# Mutating a nanobody against a DUF523 protein

A serine sat in a short strand of the target, with two valines on one side and two cysteines on the other. Around it lay an alanine-rich helix and a loop bearing a glutamate. This patch, on a DUF523 domain-containing protein from Pseudomonadota, was the site for a nanobody design.

The target sequence: MTRGRDGVADAVVRPRLLVSACLLGEQVRYDGRRLPVDPSIARWAAAGVVVSCCPEVAGGLPVPRPAAEIAADGAVRCRDGRNVSAPFRRGAEAALALCRRHAIRLALLQERSPSCGVSRIYDGSFSGRLVAGSGVTAALLRRHGIRVFGPHQLREVAQALQSEAG

The starting nanobody: QVQLQESGGGLVQPGGSLRLSCIASGRTSSIYYMGWFRQVPGKERTFVSGILWSVGITYYVNSVKGRFTISRDRAKNTVYLQMNSLKPEDTAVYYCAAGVINSAGYYWGQGTQVTVSS

Co-folded model of the target and the binder:
């Protein structure tokens, strides 16, 4: 057993963390942009402890795609009113399936997304207003006992990775 | 589906060099990660080096820093491991790994033997 204190350097041969693909620099966002990759996330991915998931793409949505928000009635809708709840649900289920297949109990998801939002999501009015809440994927994973972290909780992710597998 | 083929292993003297290559084929457009792992008989496969495919960020286990260099050629779907200043403790089977977005786990090559001995 490796004794390192950096979760990446000693994290070993199997995936233990599901990560939103956009946090890994993949071009999967609704707007087609790449995001910068935090060094901690890059190290975990480079060490092979990460499974990358984009629930919206897994659910069949293209890149780019219209922005969507969770409406007051719980449906996921585009600005033009089109209901995209079904692809969002399919994507959430795909993310859960990846966790189950790898016995993954930890997820690091992007904030504000109607799929991956951990603690903050837009309010459905397309006005830029954030409210407390979770995206479809984040909520599903939590209901099934998976610990879900946002991008501001990287220290907590590191601690959880260390205690789960060393 | 992604298939991986390693090459470049062999027998080398301590202090020598080898360059490993790994070519990915199949549905390669969703690869987000490639890396190298190694395994000594009777032990678990361990991480050596990895690269995030699209952005080129690399990482190395401490024991190989300064001696090994991972690089990629995205046009050829190939990852390389340049191994310099080889030591007997580098002797292992080296495996190429690929991570694919939304896929159930990493894809692995067959492995290539590296033996460092006088």
């Amino acid at each position: 057993m490796t004794r390192g204190r950096d979760g990446v350097a000693d994290a070993v041969v199997r995936p233990r963390l599901l990560v939103s693909a956009c946090l890994l620099g993949e071009q999967v966002r609704y707007d087609g942009r790449r995001l910068p990759v935090d060094p901690s996330i890059a190290r975990w991915a480079a060490a092979g402890v990460v499974v990358s998931c984009c629930p919206e793409v897994a659910g069949g949505l293209p890149v780019p795609r219209p922005a969507a928000e969770i409406a007051a009635d719980g449906a996921v809708r585009c600005r033009d009113g089109r209901n995209v709840s079904a692809p969002f649900r399919r994507g959430a289920e795909a993310a859960l399936a990846l966790c189950r297949r790898h016995a993954i109990r930890l997820a690091l998801l992007q904030e504000r997304s109607p799929s991956c939002g951990v603690s903050r999501i837009y309010d459905g009015s397309f006005s830029g207003r954030l409210v407390a809440g979770s995206g479809v994927t984040a909520a599903l994973l939590r209901r099934h006992g998976i610990r879900v972290f946002g991008p501001h909780q990287l220290r907590e992710v590191a601690q959880a990775l260390q205690s789960e597998a060393g | 589906q992604v298939q991986l083929q390693e090459s470049g292993g062999g027998l080398v003297q301590p202090g020598g060099s080898l360059r490993l290559s790994c070519i990915a084929s199949g549905r390669t457009s969703s690869i987000y990660y490639m890396g190298w792992f190694r395994q000594v008989p009777g032990k678990e496969r361990t991480f050596v080096s990895g690269i995030l495919w699209s952005v080129g960020i690399t990482y190395y286990v401490n024991s190989v820093k300064g001696r090994f260099t991972i690089s990629r050629d995205r046009a050829k779907n190939t990852v390389y491991l340049q191994m310099n200043s080889l030591k007997p403790e580098d002797t292992a089977v080296y495996y190429c790994a690929a991570g694919v977005i939304n896929s159930a786990g990493y894809y692995w090559g067959q492995g290539t033997q590296v033996t460092v001995s006088s």

Residues are numbered sequentially along each chain, not by an antibody scheme. Nothing was measured in the lab, and every structure and effect described here came from a prediction model. Each mutant was built on the current lead, initially the starting nanobody, and compared with it.

1. Changing asparagine 102 to tryptophan in CDR3 made the modelled interaction weaker. The asparagine had shared a backbone hydrogen bond with target Ser52, made another to the backbone of Cys54, and rested against Ala58. Tryptophan kept the Ser52 bond and spread across target Cys53, Ala94, Ala95 and Leu98, but lost the Cys54 bond. The nanobody also moved, and its Tyr33 let go of the backbone of target Ala46. Extra greasy surface apparently did not pay for the lost polar anchors.

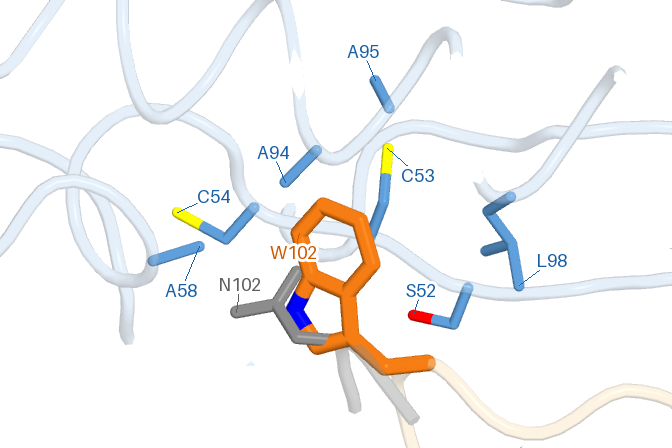
Asparagine 102 to tryptophan near target Ser52, Cys54, Ala58 and Leu98, with the old side chain in gray, the new one in orange and target residues in blue. Dashes in these pictures mark polar contacts in a single prediction; the text goes by what most predictions agree on, which may be fewer bonds.

2. Serine 54 to aspartate, in CDR2, was predicted to be deleterious. The serine had hydrogen-bonded to target Arg34 and the backbone of Gly25. Aspartate formed a salt bridge with Arg34, but gave up the backbone bond and put a negative charge near target Glu26. Those costs probably outweighed the new ion pair.

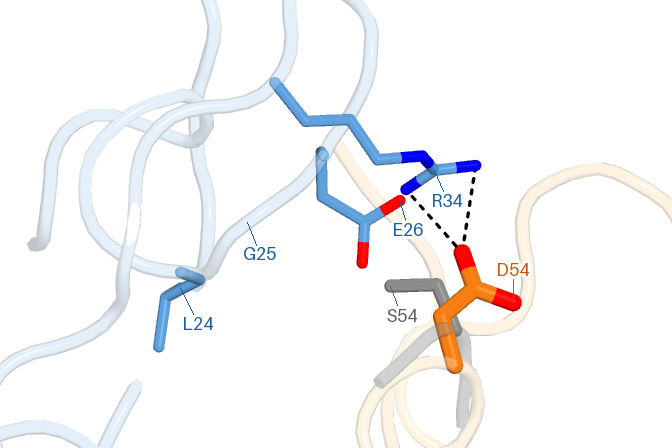
Serine 54 to aspartate beside target Gly25, Glu26 and Arg34.

3. Two CDR1 mutations, isoleucine 31 to threonine and tyrosine 32 to serine, were together predicted to be neutral, and the lead stayed as it was. Position 31 only grazed target Glu26 in either form. Tyr32 had lain against target Leu24, Glu26 and Ser52 and bonded to the backbone of Val50 and Ser52, nearly all of which the serine surrendered. Framework Glu44 gained a contact with target Val12, but the contacts do not really explain why the loss cost so little.

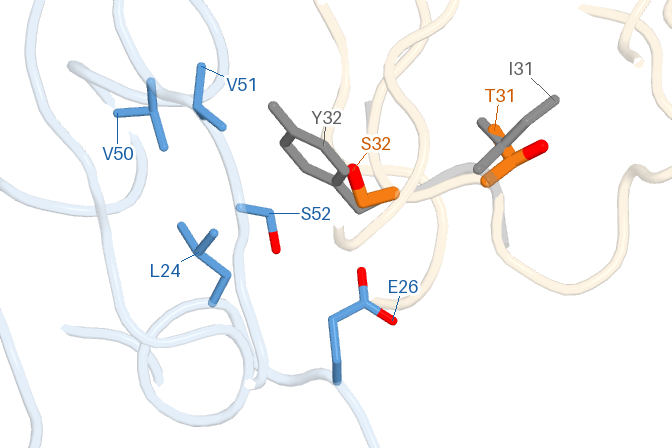
Isoleucine 31 to threonine and tyrosine 32 to serine, with target Leu24, Glu26, Val50 and Ser52.

4. With asparagine 102 to lysine, the nanobody was far less likely to bind, by the model. It could not be placed reliably on the target, so there were no new contacts to read. A long, positively charged side chain may be a poor fit where the compact asparagine had reached the backbone of target Cys54.

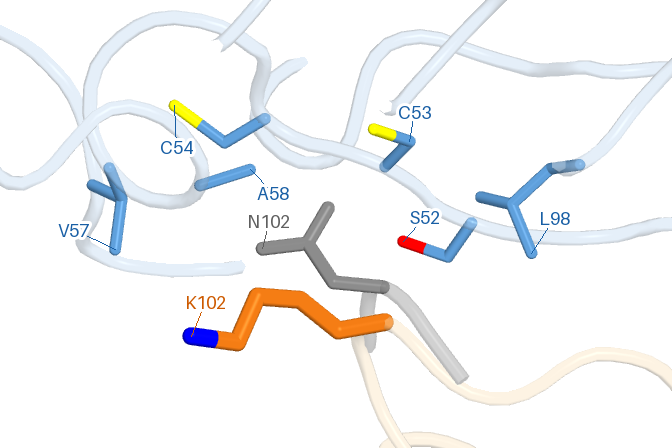
Asparagine 102 to lysine near target Ser52, Cys54 and Ala58.

5. Predicted affinity was higher after isoleucine 57 to tyrosine and tyrosine 59 to isoleucine, both in CDR2. Tyr57 kept the old contact with target Ala42 and added Arg43. Ile59 held on to target Arg43 and Ala46 and added Ala47 and Val8. The framework also engaged the target's N-terminal loop: binder Phe47 touched Val8, binder Tyr60 made a backbone hydrogen bond with it, and binder Val61 met Asp10. This wider interface plausibly explained the gain, and the double mutant became the current lead.

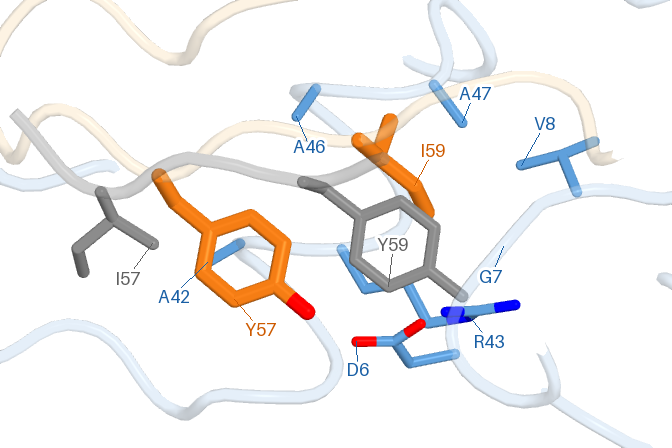
Isoleucine 57 to tyrosine and tyrosine 59 to isoleucine, with target Val8, Ala42, Arg43, Ala46 and Ala47.

6. The modelled interaction got much weaker with tyrosine 32 to threonine plus asparagine 102 to leucine. Of the tyrosine's contacts, threonine retained only target Glu26. Leucine kept the backbone bond to target Ser52, but its hydrocarbon side chain could not bond to Cys54. Binder Ile59 and Tyr60 also lost their hold on target Val8. Since a small residue at 32 had been tolerated in mutant 3, leucine was the likelier cause, though it was not tested alone.

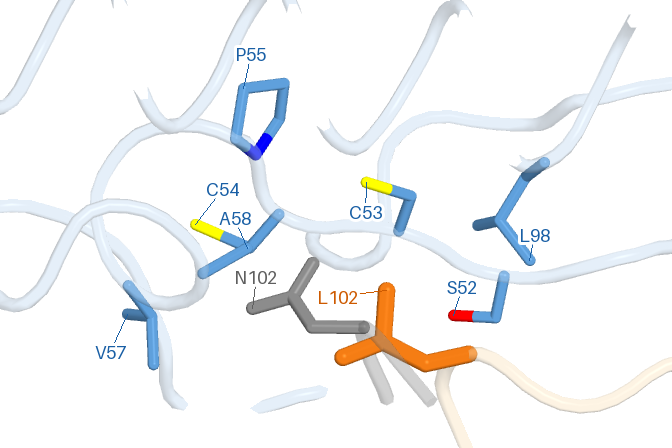
Asparagine 102 to leucine near target Ser52, Cys53, Cys54 and Ala58.

7. Tyrosine 33 to glutamate in CDR1, combined with asparagine 102 to serine, was predicted to be very harmful. The model settled on no trustworthy arrangement of the complex. Tyr33 had covered target Ala45, Ala46 and Gly48, which offer no countercharge to a glutamate, and serine may have been too short to reach the backbone of target Cys54. Either mutation, or both, could have been responsible.

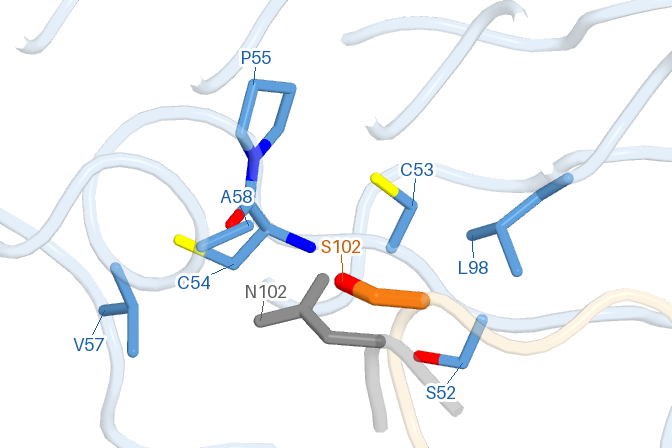
Asparagine 102 to serine, overlaid on the current lead's pose, with target Ser52, Cys54 and Ala58.

8. Reverting isoleucine 59 to tyrosine lowered predicted affinity. The tyrosine still touched target Arg43, Ala46 and Ala47, but not Val8. Binder Phe47 and Tyr60 lost Val8 too, and binder Asn62 parted from target Gly7. Because Tyr57 stayed in place, this mutant isolated the value of Ile59. The smaller, branched side chain seemed to let the target's N-terminal loop settle against the framework.

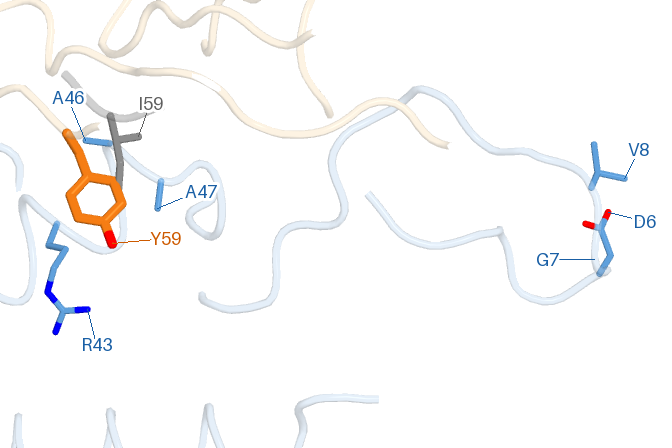
Isoleucine 59 to tyrosine, with target Val8, Arg43, Ala46 and Ala47.

9. Threonine 58 to alanine in CDR2, with asparagine 102 to aspartate, was predicted to be harmless but no improvement, and was not carried forward. Thr58 had made no consistent contact, and alanine merely brushed target Ala46. Aspartate, close to asparagine in size and shape, preserved the bonds to both target Ser52 and Cys54. This suggested that position 102 needed a compact polar group able to reach the Cys54 backbone.

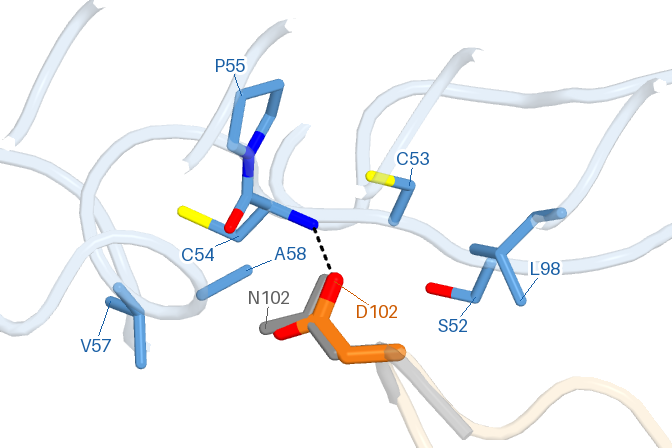
Asparagine 102 to aspartate near target Ser52, Cys53, Cys54 and Ala58.

10. Tyrosine 33 to aspartate, together with tyrosine 106 to valine in CDR3, left the nanobody much less likely to bind, by the model. Tyr33 had lain on the alanine-rich helix, and Tyr106 had bonded to the backbone of target Gly48 and Val50. The mutant docked in a different way, with Asp33 forming a salt bridge to target Arg143 and a hydrogen bond to His144, and Val106 also touching Arg143. These contacts evidently did not replace the original ones, though the mutations' separate effects were unknown.

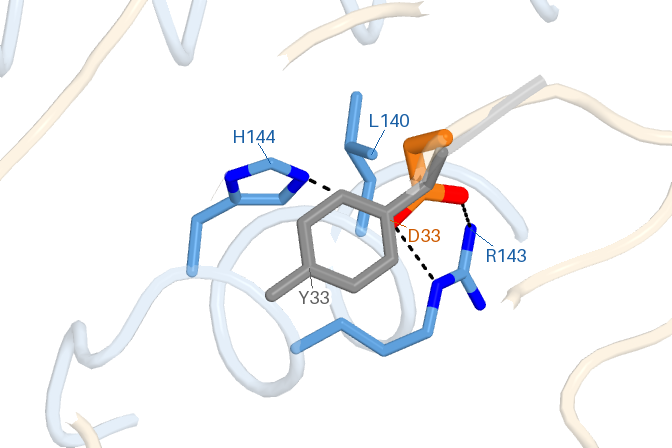
Tyrosine 33 to aspartate, with the earlier binder overlaid on the new pose, beside target Leu140, Arg143 and His144.

11. Predicted affinity fell sharply with serine 54 to asparagine and, in CDR3, glycine 99 to leucine. In the current lead, Ser54 had bonded to the backbone of target Leu24 and, through its own backbone, to Arg34. Asparagine traded these for a hydrogen bond to Glu26. Gly99 had lacked a lasting contact, and leucine only skimmed target Gly48 and Val50, while binder Tyr60 lost its bond to target Val8. As in mutant 2, a larger residue at 54 missed the target loop's backbone, but leucine could also have contributed.

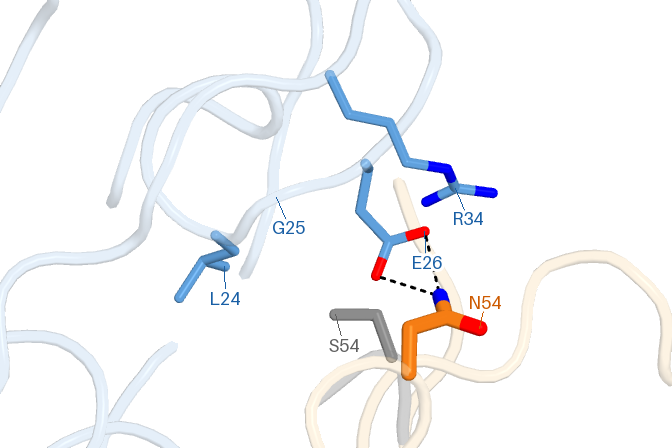
Serine 54 to asparagine beside target Leu24, Gly25, Glu26 and Arg34.

12. Glycine 105 to serine, in CDR3, left the modelled interaction essentially unchanged and was not kept. Both residues made only glancing contact with target His102, so the added hydroxyl seemed to have little to do.

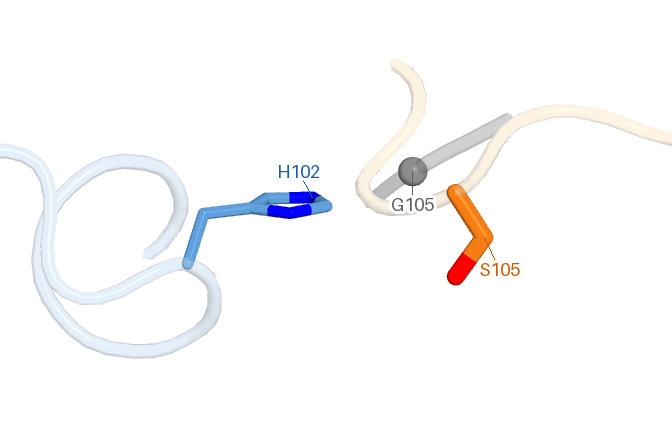
Glycine 105 to serine next to target His102.

13. Tyrosine 33 to asparagine was predicted to be beneficial. In place of a ring lying across target Ala45, Ala46 and Gly48, the small amide made a hydrogen bond to the backbone of Ala45. Carbonyls near the end of a helix often lack partners, which may be why a neutral donor suited this spot. Binder Tyr57 also gained a hydrogen bond to target Asp6, and binder Lys65 one to the backbone of Arg5. This mutant became the current lead.

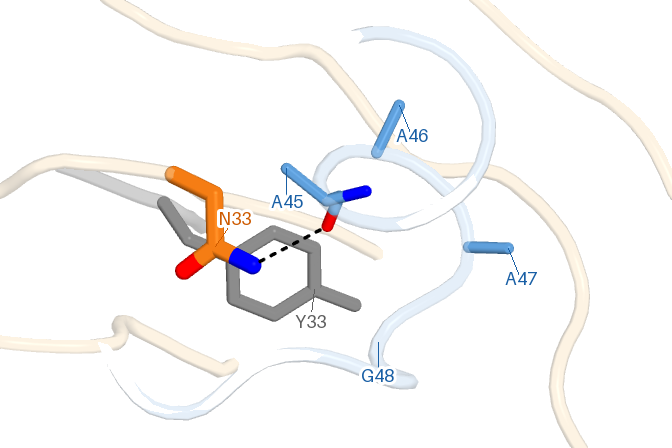
Tyrosine 33 to asparagine, with target Ala45, Ala46, Ala47 and Gly48.

14. After glycine 50 to valine in CDR2, the modelled interaction was far weaker. Glycine had scarcely reached target Ala46, whereas valine pressed against it, and the nanobody was displaced. Despite some new contacts, binder Asn33 lost its bond to target Ala45, and binder Phe47 lost target Val8 and Val13. The glycine had probably been leaving room for the helix to sit close.

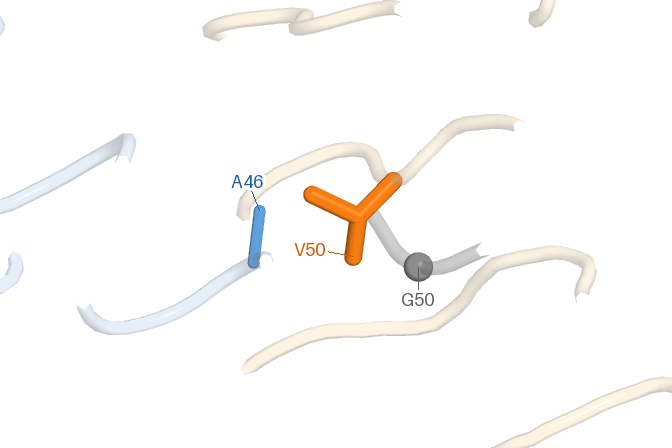
Glycine 50 to valine against target Ala46.

15. Tyrosine 32 to phenylalanine with glycine 99 to glutamine was predicted to be helpful, and both were kept. Phenylalanine stayed against target Leu24, Glu26 and Ser52 but, lacking a hydroxyl, dropped the hydrogen bond to the backbone of Val50. Gln99 now bonded to the backbone of that same residue, and binder Asn33 gained contact with target Ala46. The pair appeared to divide the tyrosine's nonpolar and polar jobs between them, although neither mutation was tested alone.

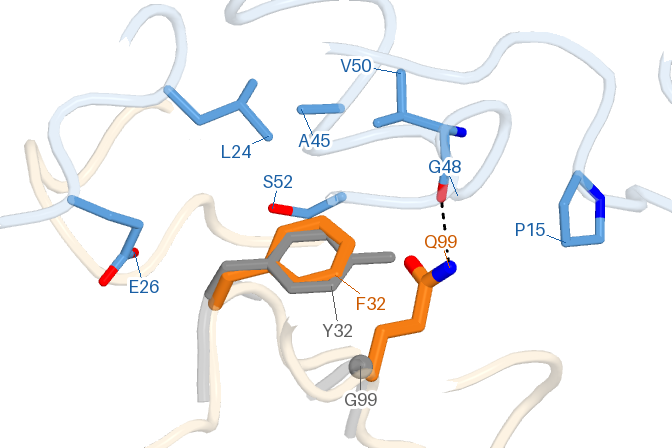
Tyrosine 32 to phenylalanine and glycine 99 to glutamine, with target Leu24, Glu26, Val50 and Ser52.

Mutant 15 was the best design overall, with a confidently modelled interface and a predicted affinity far higher than at the start. It carried Phe32, Asn33, Tyr57, Ile59 and Gln99.

The final nanobody: QVQLQESGGGLVQPGGSLRLSCIASGRTSSIFNMGWFRQVPGKERTFVSGILWSVGYTIYVNSVKGRFTISRDRAKNTVYLQMNSLKPEDTAVYYCAAQVINSAGYYWGQGTQVTVSS

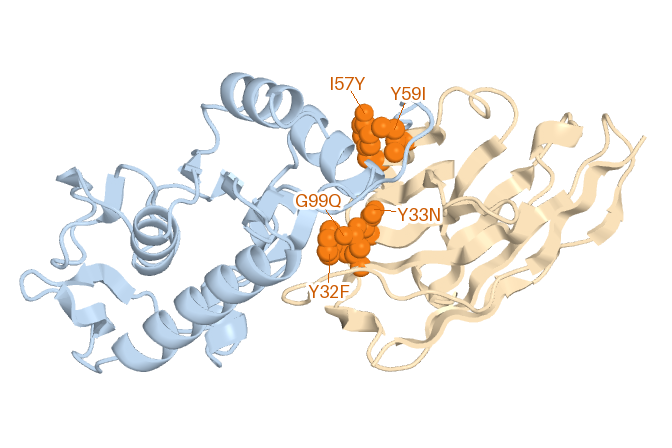
The final complex, with the target in pale blue, the nanobody in pale orange and the side chains that differ from the start as orange spheres.

For this target, the predictions favored neutral polar side chains that reached exposed backbone. On the binder, that meant Asn102 at target Ser52 and Cys54, with aspartate apparently tolerated, Asn33 at Ala45, and Ser54 at the loop around Leu24. Gln99 at target Val50 was favored in partnership with Phe32, and Tyr106 supplied a further bond to the backbone of Gly48.

Along the alanine-rich helix, the predictions favored a close fit: glycine at binder position 50, and isoleucine at 59 with Tyr57 alongside, apparently allowing the framework to engage target Val8. They argued against added bulk at binder position 50, tyrosine at 59, aspartate at 54, and tryptophan or lysine at 102. Acidic residues at 33 and leucine or serine at 102 also looked worth avoiding, though these were seen only in double mutants.